The target was Hfq from Acidobacteriota, a bacterial RNA-binding protein. The site combined a nonpolar patch on its strands, a lysine-rich loop near the C-terminus and part of the N-terminal helix.

Target sequence: MNIQDEFLNNARKDKTILAVFFTNGKKIIGKIKNFDRFTILLELANKQEQLVFKHAISSMTPAKYMKQRQHFPLD

Starting antibody Fv: VH: EVQLQQSGPELVKPGASVKISCKASGYDITDFFTNWVKQSHGKSLEWIGDILLAIDDISYNQKFKARATLTVDKSSSTAYMELRSLTSEDSAVYYCVKEDVPGPDGSLEEVWGTGTTVTVSS VL: DIVMTQSPASLAVSLGQRATISCRASKSLLHNGNNYLHWYQQKPGQPPKLLIYLASNLASGVPVRFSGSGSGTDFTLNIHPVEEEDVATYYCQHVLNDPVTFGSGTKLEIK

Structure prediction before any mutation:
């Protein structure tokens, strides 16, 4: 069983809003758009994307306790 | 220290609107959900909606969606909740709430605003 | 909407004894190994305060005499030993999906 892949897949499927904490103490809020062995692609405000490298991440946690958000177009 | 200071009591007439302010100090307001909650006297709590500016995420309880507007002004570190077309059933205390995110140490703290009493008089 | 049903509506407990408050959700709150249920304390004239998050975790600064248990649809808040400062109304809340909803509250008094 791969706990990392299971967590990331569930977060992506559920569109979980994540707080991503980096080893340098900084934080990013976003949703997982995709990931591979070394990286995670995050979606931010205004559909901006940011590629983050897993080795720079210390932890991740739901920003809203797994509150499930449907992807909605702008009003 | 984290604080949420809300605007003072409002006495308004039916059909009017109210805009309640919630000034955040001690943290970056764009990085956390700000929730709004209504508490009628002697009744339970109702969730109105939440806003997280960092990802342009705004959600409303369907009960309030047609009449409520949530905004955040980053420059003043202030969240706002506007409620329109008020009726006597809107008389309540309204709270803003900073929803915490557990840090790497696992700690969790949630902070509630001071509350704003809205009275809709006939 | 998920309906949160609390019982009892009120209880009186002697100092030093155990208070037990129940909360039932109309739908399972268990998702990916977590129960998305919070408990709040509201003292008269004050805003609510988070006590327990995700069914069983103590929020920062909350005394260990508070504990939460349960899973799925049935949850319990325990206070042992009960102290004078615990006079308050207690609410459960689900945070599984929109809209988040609260129980109707349980008023605790000292007898």

Structures and binding outcomes were computed throughout, and none was measured experimentally. H: and L: mark the antibody's heavy and light chains, each numbered sequentially, and residues without a prefix belong to the target. Initially, the heavy chain covered Ile17, Phe21 and Ile29 and formed salt bridges to Lys64, Lys67 and Arg69, while both chains contacted Tyr65.

Trial 1 introduced H:D31Q and H:F33D in CDR-H1, and predicted affinity rose. H:Gln31 rested against Lys27, which the aspartate had only grazed. H:Phe33 had covered Ile17, Ala63 and Lys64, whereas H:Asp33 kept only Lys64, and H:Asp57 gained a salt bridge to that lysine. More negative charge around Lys64 may have outweighed the lost aromatic packing. This variant became the working design, the basis for further substitutions and comparisons.

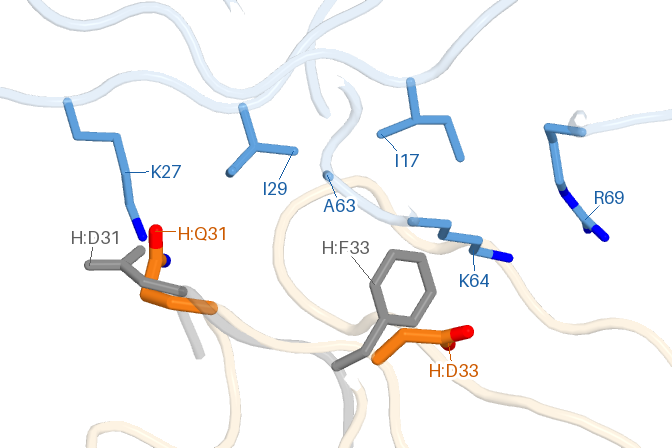
H:F33D and H:D31Q near Ile17, Lys27 and Lys64, with old side chains gray, new ones orange and target residues blue. Dashes in these pictures mark polar contacts in a single prediction; the description keeps to bonds found in a majority of the models.

In trial 2, H:S59D with L:N97Y ranked higher than the working design. In CDR-H2, a serine that had scarcely reached Arg69 became an aspartate that bridged Lys64 and Lys67 and hydrogen-bonded to Gln70. In CDR-L3, the larger tyrosine reached Leu74, where asparagine had merely brushed Gln68. These gains apparently offset the salt bridges lost by H:Asp50 and L:Asp98, and both substitutions were kept.

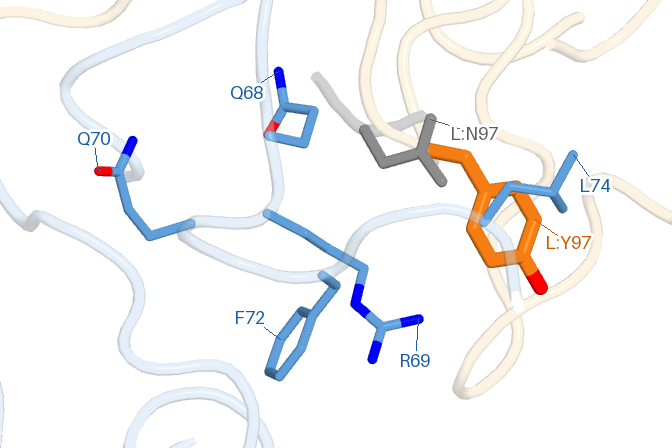
L:N97Y with Gln68, Arg69, Gln70 and Leu74.

Trial 3 paired H:A54K with H:V97M. Predicted affinity fell sharply, and the pair was discarded. H:Ala54 had lain against Ile29 and H:Val97 against Met66. Longer side chains may have crowded these nonpolar contacts, but the variant could not be placed reliably enough to tell.

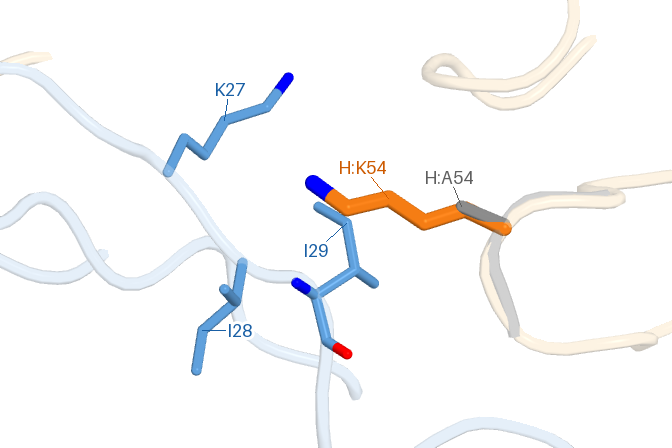
H:A54K overlaid on the earlier design's pose, near Lys27 and Ile29.

The substitutions of trial 4, H:L52S, H:A54S, H:E99D and L:V95I, were predicted to be very harmful and were dropped. The original residues had contacted Lys64, Ile29 and the Tyr65 to Gln68 stretch. The serines offered less nonpolar surface, and aspartate might have fallen short of the glutamate's hydrogen bonds to the Tyr65 and Met66 backbone. Without a dependable pose, the cause remained uncertain.

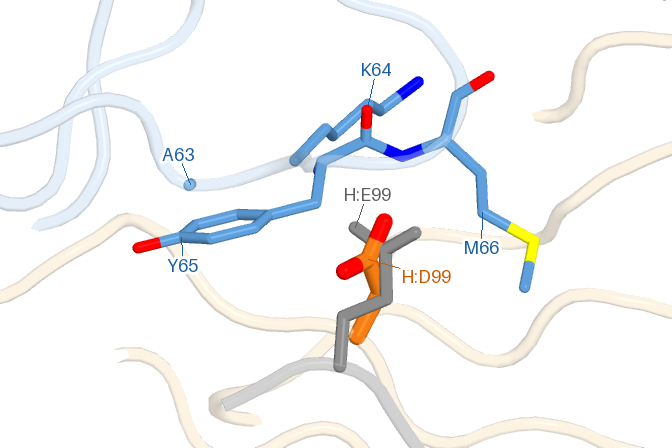
H:E99D superimposed on the earlier design's pose, beside Lys64, Tyr65 and Met66.

Trial 5 combined H:I55V, H:P102G, L:H31Y and L:N32R, and the modelled interface improved. In CDR-L1, L:Arg32 turned the asparagine's hydrogen bond with Asp14 into a salt bridge and also hydrogen-bonded to Asn10, a plausible fit for a long, positive side chain facing this helix. L:Tyr31 preserved the histidine's bond to Asp14 and leaned on Gln68. H:Val55 still covered Ile17 and Ile29, while H:Gly102 gave up the proline's contact with Tyr65. All four were carried forward, their individual effects unresolved.

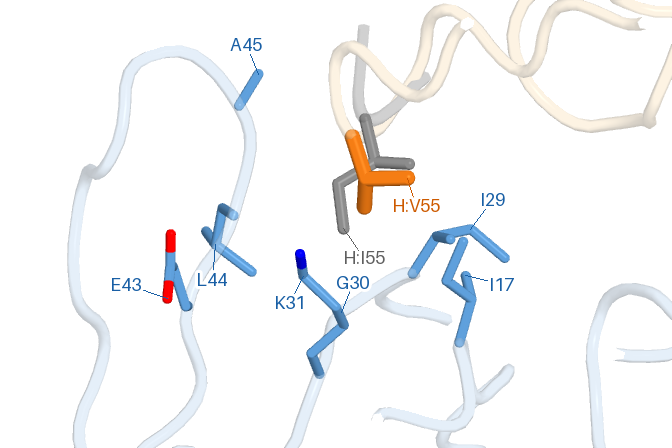
H:I55V with Ile17, Ile29 and Gly30.

In trial 6, H:D59E with L:V100D was predicted to be harmless but no better, so the working design stood. L:Asp100 added a salt bridge to Lys67, against which the valine had simply rested. However, H:Asp50 lost its bridge to that lysine, and the longer H:Glu59 lost the aspartate's bridge to Lys64. The gain and the losses may have cancelled.

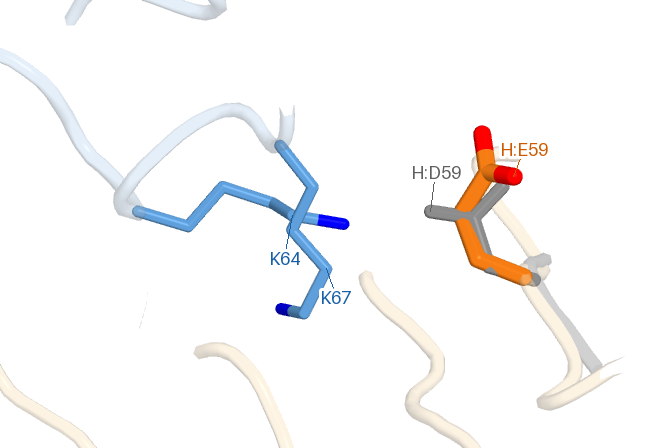
H:D59E near Lys64 and Lys67.

Trial 7 tested H:D56N, L:Y31L, L:Y36F and L:Y97F. The variant ranked lower and was set aside. H:Asn56 still hydrogen-bonded to Asn46, but none of the tyrosine replacements held a lasting contact. Position L:31 lost Asp14 and Gln68, L:36 lost Tyr65, and L:97 lost Gln68 to Gln70. Leucine could not supply the hydrogen bond to Asp14, and the phenylalanines may have suited the polar loop less well than tyrosines.

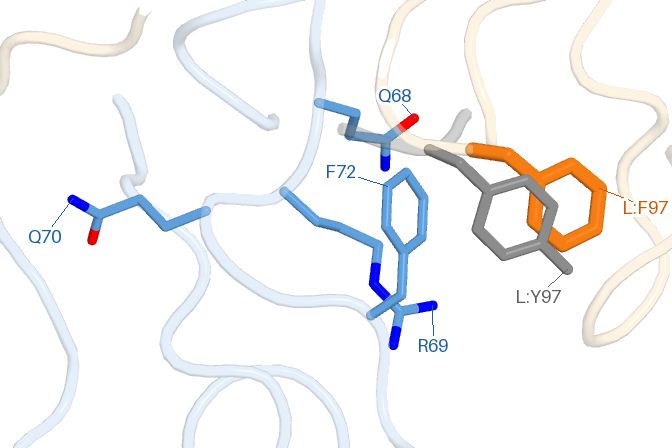
L:Y97F alongside Gln68, Arg69 and Gln70.

With H:D50M and H:L52F in trial 8, the modelled interface deteriorated severely, and neither was retained. The uncharged methionine touched Lys67 but could not replace the aspartate's salt bridges to Lys64 and Lys67. H:Phe52 met Ile29 instead of the leucine's partners, Ile17 and Lys64. The antibody adopted a different pose, suggesting that one or both original residues had helped to position it.

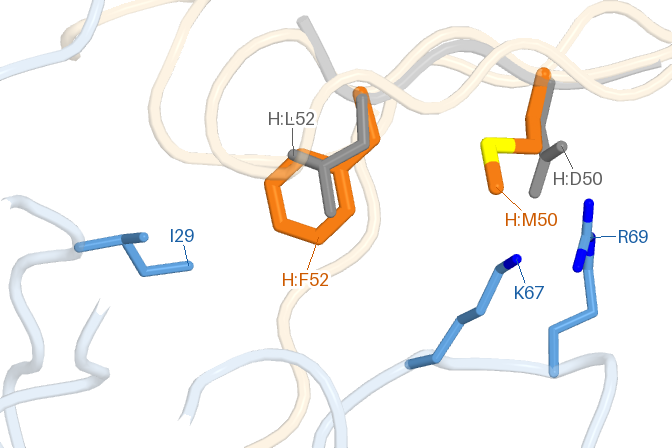
H:L52F and H:D50M near Ile29, Lys67 and Arg69, with the old binder overlaid on the new pose.

In trial 9, L:R32T and L:L54Q were predicted to diminish binding and were rejected. L:Gln54 contacted Tyr65 as the leucine had. The short, neutral L:Thr32 hardly reached Asn10 and lost both the hydrogen bond there and the salt bridge to Asp14, making it the likelier cause.

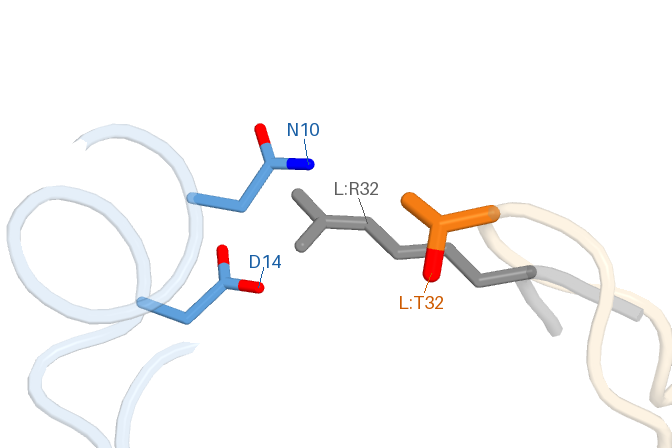
L:R32T facing Asn10 and Asp14.

Trial 10 comprised H:L52S, H:V55I, L:D98E and L:V100I. It ranked far lower and was not pursued. H:Ser52 left Ile17 and Lys64, H:Ile55 kept Ile17 but not Ile29, and L:Ile100 left Lys67. L:Glu98 moved to Phe72, giving up Lys67 and a backbone hydrogen bond with Gln68. The shifted antibody gained contacts at Lys27 and Phe21, which apparently did not make up for its looser hold on the loop.

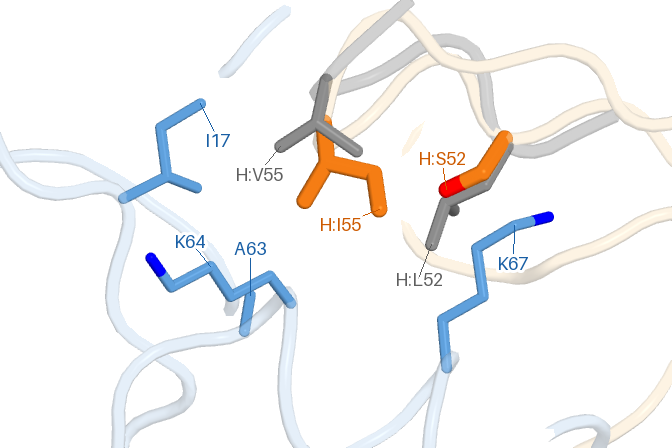
H:V55I and H:L52S near Ile17, Lys64 and Lys67, with the old binder placed on the new pose.

Trial 11 made H:L108I, L:Y53S, L:Y97W and L:D98P. Predicted affinity fell, leaving the working design unchanged. H:Ile108 stayed on Tyr65, and the framework substitution at L:53 removed only a marginal contact. In CDR-L3, however, the bulkier L:Trp97 lost the tyrosine's packing along Gln68 to Gln70. L:Pro98, which has no backbone NH, contacted Met66 and Arg69 instead of Lys67 and Gln68. Backbone bonds to Gln68 disappeared at both L:96 and L:98, probably weakening the pairing of the two loops.

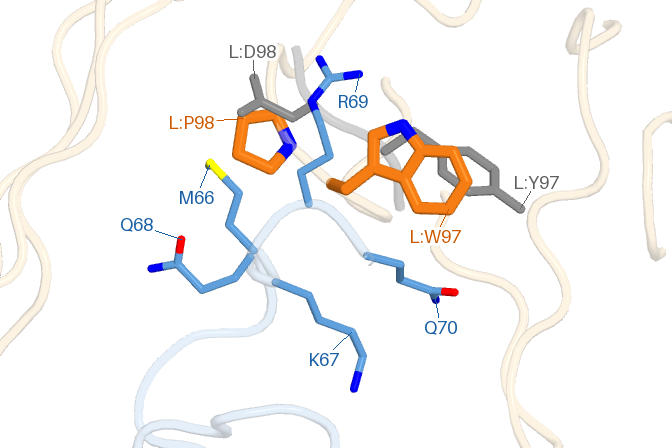
L:Y97W and L:D98P along the stretch from Met66 to Gln70.

In trial 12, H:L52R, H:G102A, L:R32K and L:L96F were predicted to diminish binding greatly, and all were discarded. The original residues had engaged Ile17 and Lys64 from H:52, Asn10 and Asp14 from L:32, and the Gln68 backbone from L:96, while H:Gly102 had made little contact. Arginine beside Lys64 could have been repulsive, but no credible pose emerged to support that explanation.

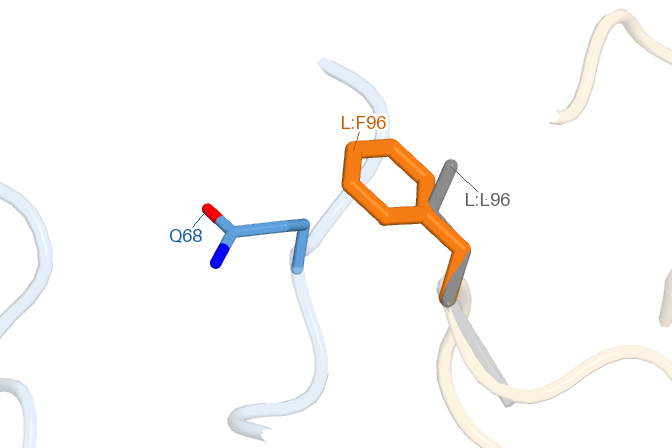
L:L96F near Gln68, overlaid on the earlier design's pose.

Trial 13 introduced H:F32Y, H:E99L, H:V101M and L:L54I, which together were predicted to boost binding. In CDR-H3, H:Glu99 had by then lost any persistent contact, whereas leucine settled against Lys64 and Tyr65. Nonpolar packing on the lysine's hydrocarbon chain and the tyrosine ring may have served better than an unpaired charge. H:Met101 kept the valine's contacts from Pro62 to Tyr65, and H:Tyr32 remained peripheral. L:Ile54 withdrew from Tyr65, but L:His38 gained a hydrogen bond to it, and H:Pro104 reached Phe21. This became the working design.

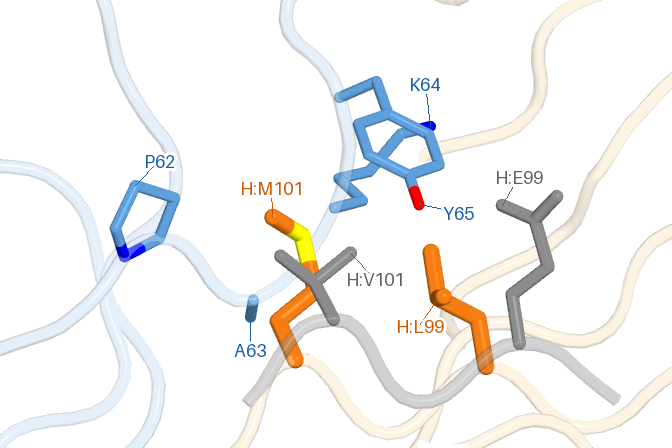
H:V101M and H:E99L with Pro62, Ala63, Lys64 and Tyr65.

The set in trial 14, H:L52F, H:L53Q, H:D57Y and L:L96P, ranked far lower and was dropped. H:Phe52 reached beyond Lys64 to Ile17, Ile29 and Ala63, while H:Gln53 lost a faint contact with Ala45. As the pose shifted, positions H:57 and H:59 lost their salt bridges to Lys64, and L:Pro96 lost the backbone bond to Gln68. Broader packing did not seem to compensate for these polar interactions.

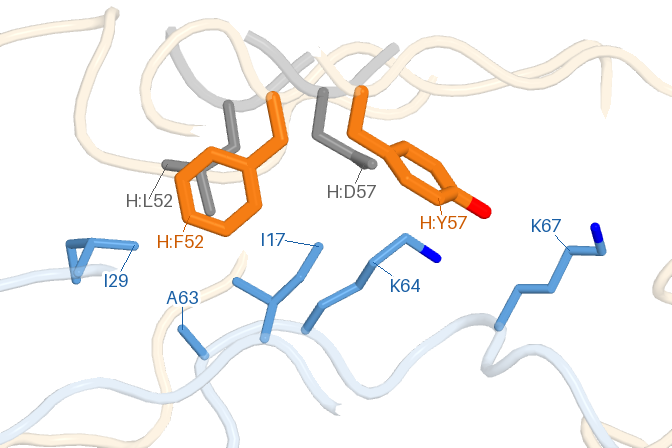
H:L52F and H:D57Y with Ile17, Ile29, Ala63 and Lys64.

Trial 15 combined H:Y32L, H:D50Y, L:L96P and L:D98S. Predicted affinity fell steeply, and the variant was rejected. H:Leu32 lost only a glancing contact with Lys27. H:Tyr50 hydrogen-bonded to Lys64 and lay against both Lys64 and Lys67, but lacked the charge for the aspartate's salt bridges. The pose shifted, and both CDR-L3 positions lost their backbone bonds to Gln68. Either loss could have contributed.

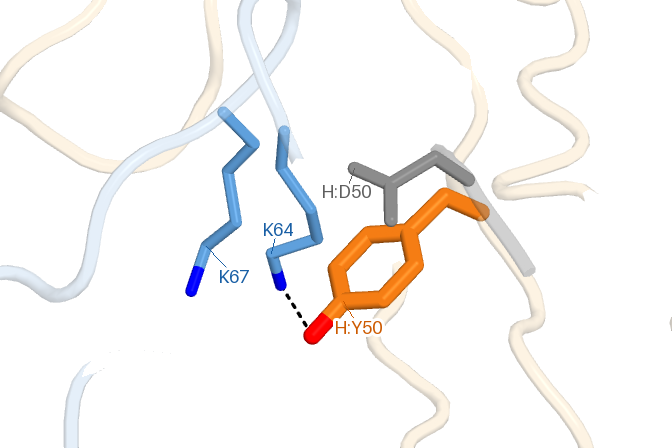
H:D50Y beside Lys64 and Lys67.

The best design came from trial 13 and included the substitutions from trials 1, 2 and 5. It ranked far higher than the starting antibody, with a confidently predicted interface.

Final design: VH: EVQLQQSGPELVKPGASVKISCKASGYDITQYDTNWVKQSHGKSLEWIGDILLAVDDIDYNQKFKARATLTVDKSSSTAYMELRSLTSEDSAVYYCVKLDMGGPDGSLEEVWGTGTTVTVSS VL: DIVMTQSPASLAVSLGQRATISCRASKSLLYRGNNYLHWYQQKPGQPPKLLIYIASNLASGVPVRFSGSGSGTDFTLNIHPVEEEDVATYYCQHVLYDPVTFGSGTKLEIK

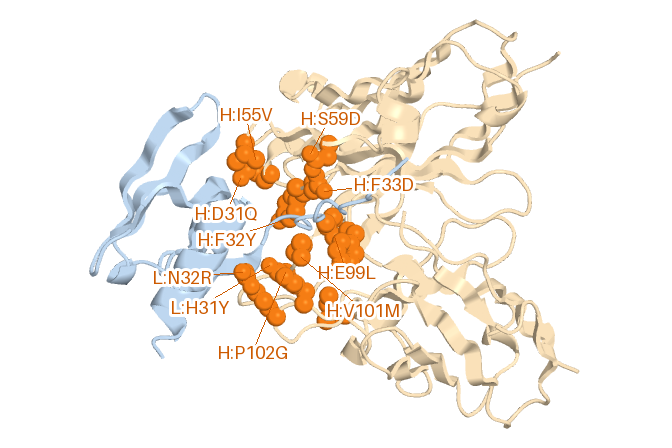
The final complex, with the target pale blue, the binder pale orange and side chains that differ from the start as orange spheres.

Overall, the predictions favored a binder that surrounded Lys64 and Lys67 with aspartates, at H:33, H:50, H:57 and H:59. They also favored compact nonpolar residues at H:54 and H:55 over Ile17 and Ile29, leucine at H:52 against Lys64, and leucine and methionine at H:99 and H:101 along Pro62 to Tyr65. On the light chain, they favored L:Tyr31 and L:Arg32 facing Asp14 and Asn10, and L:Tyr97 flanked by backbone hydrogen bonds to Gln68.

The changes to avoid were removing the charge at H:50, replacing H:Leu52 with a small polar, aromatic or positive residue, shortening L:Arg32, and placing proline at L:96 or L:98. An extra acid near Lys67 brought no predicted gain in the pairing tested. Because every trial changed several residues, these preferences were inferred from combinations rather than established for single positions.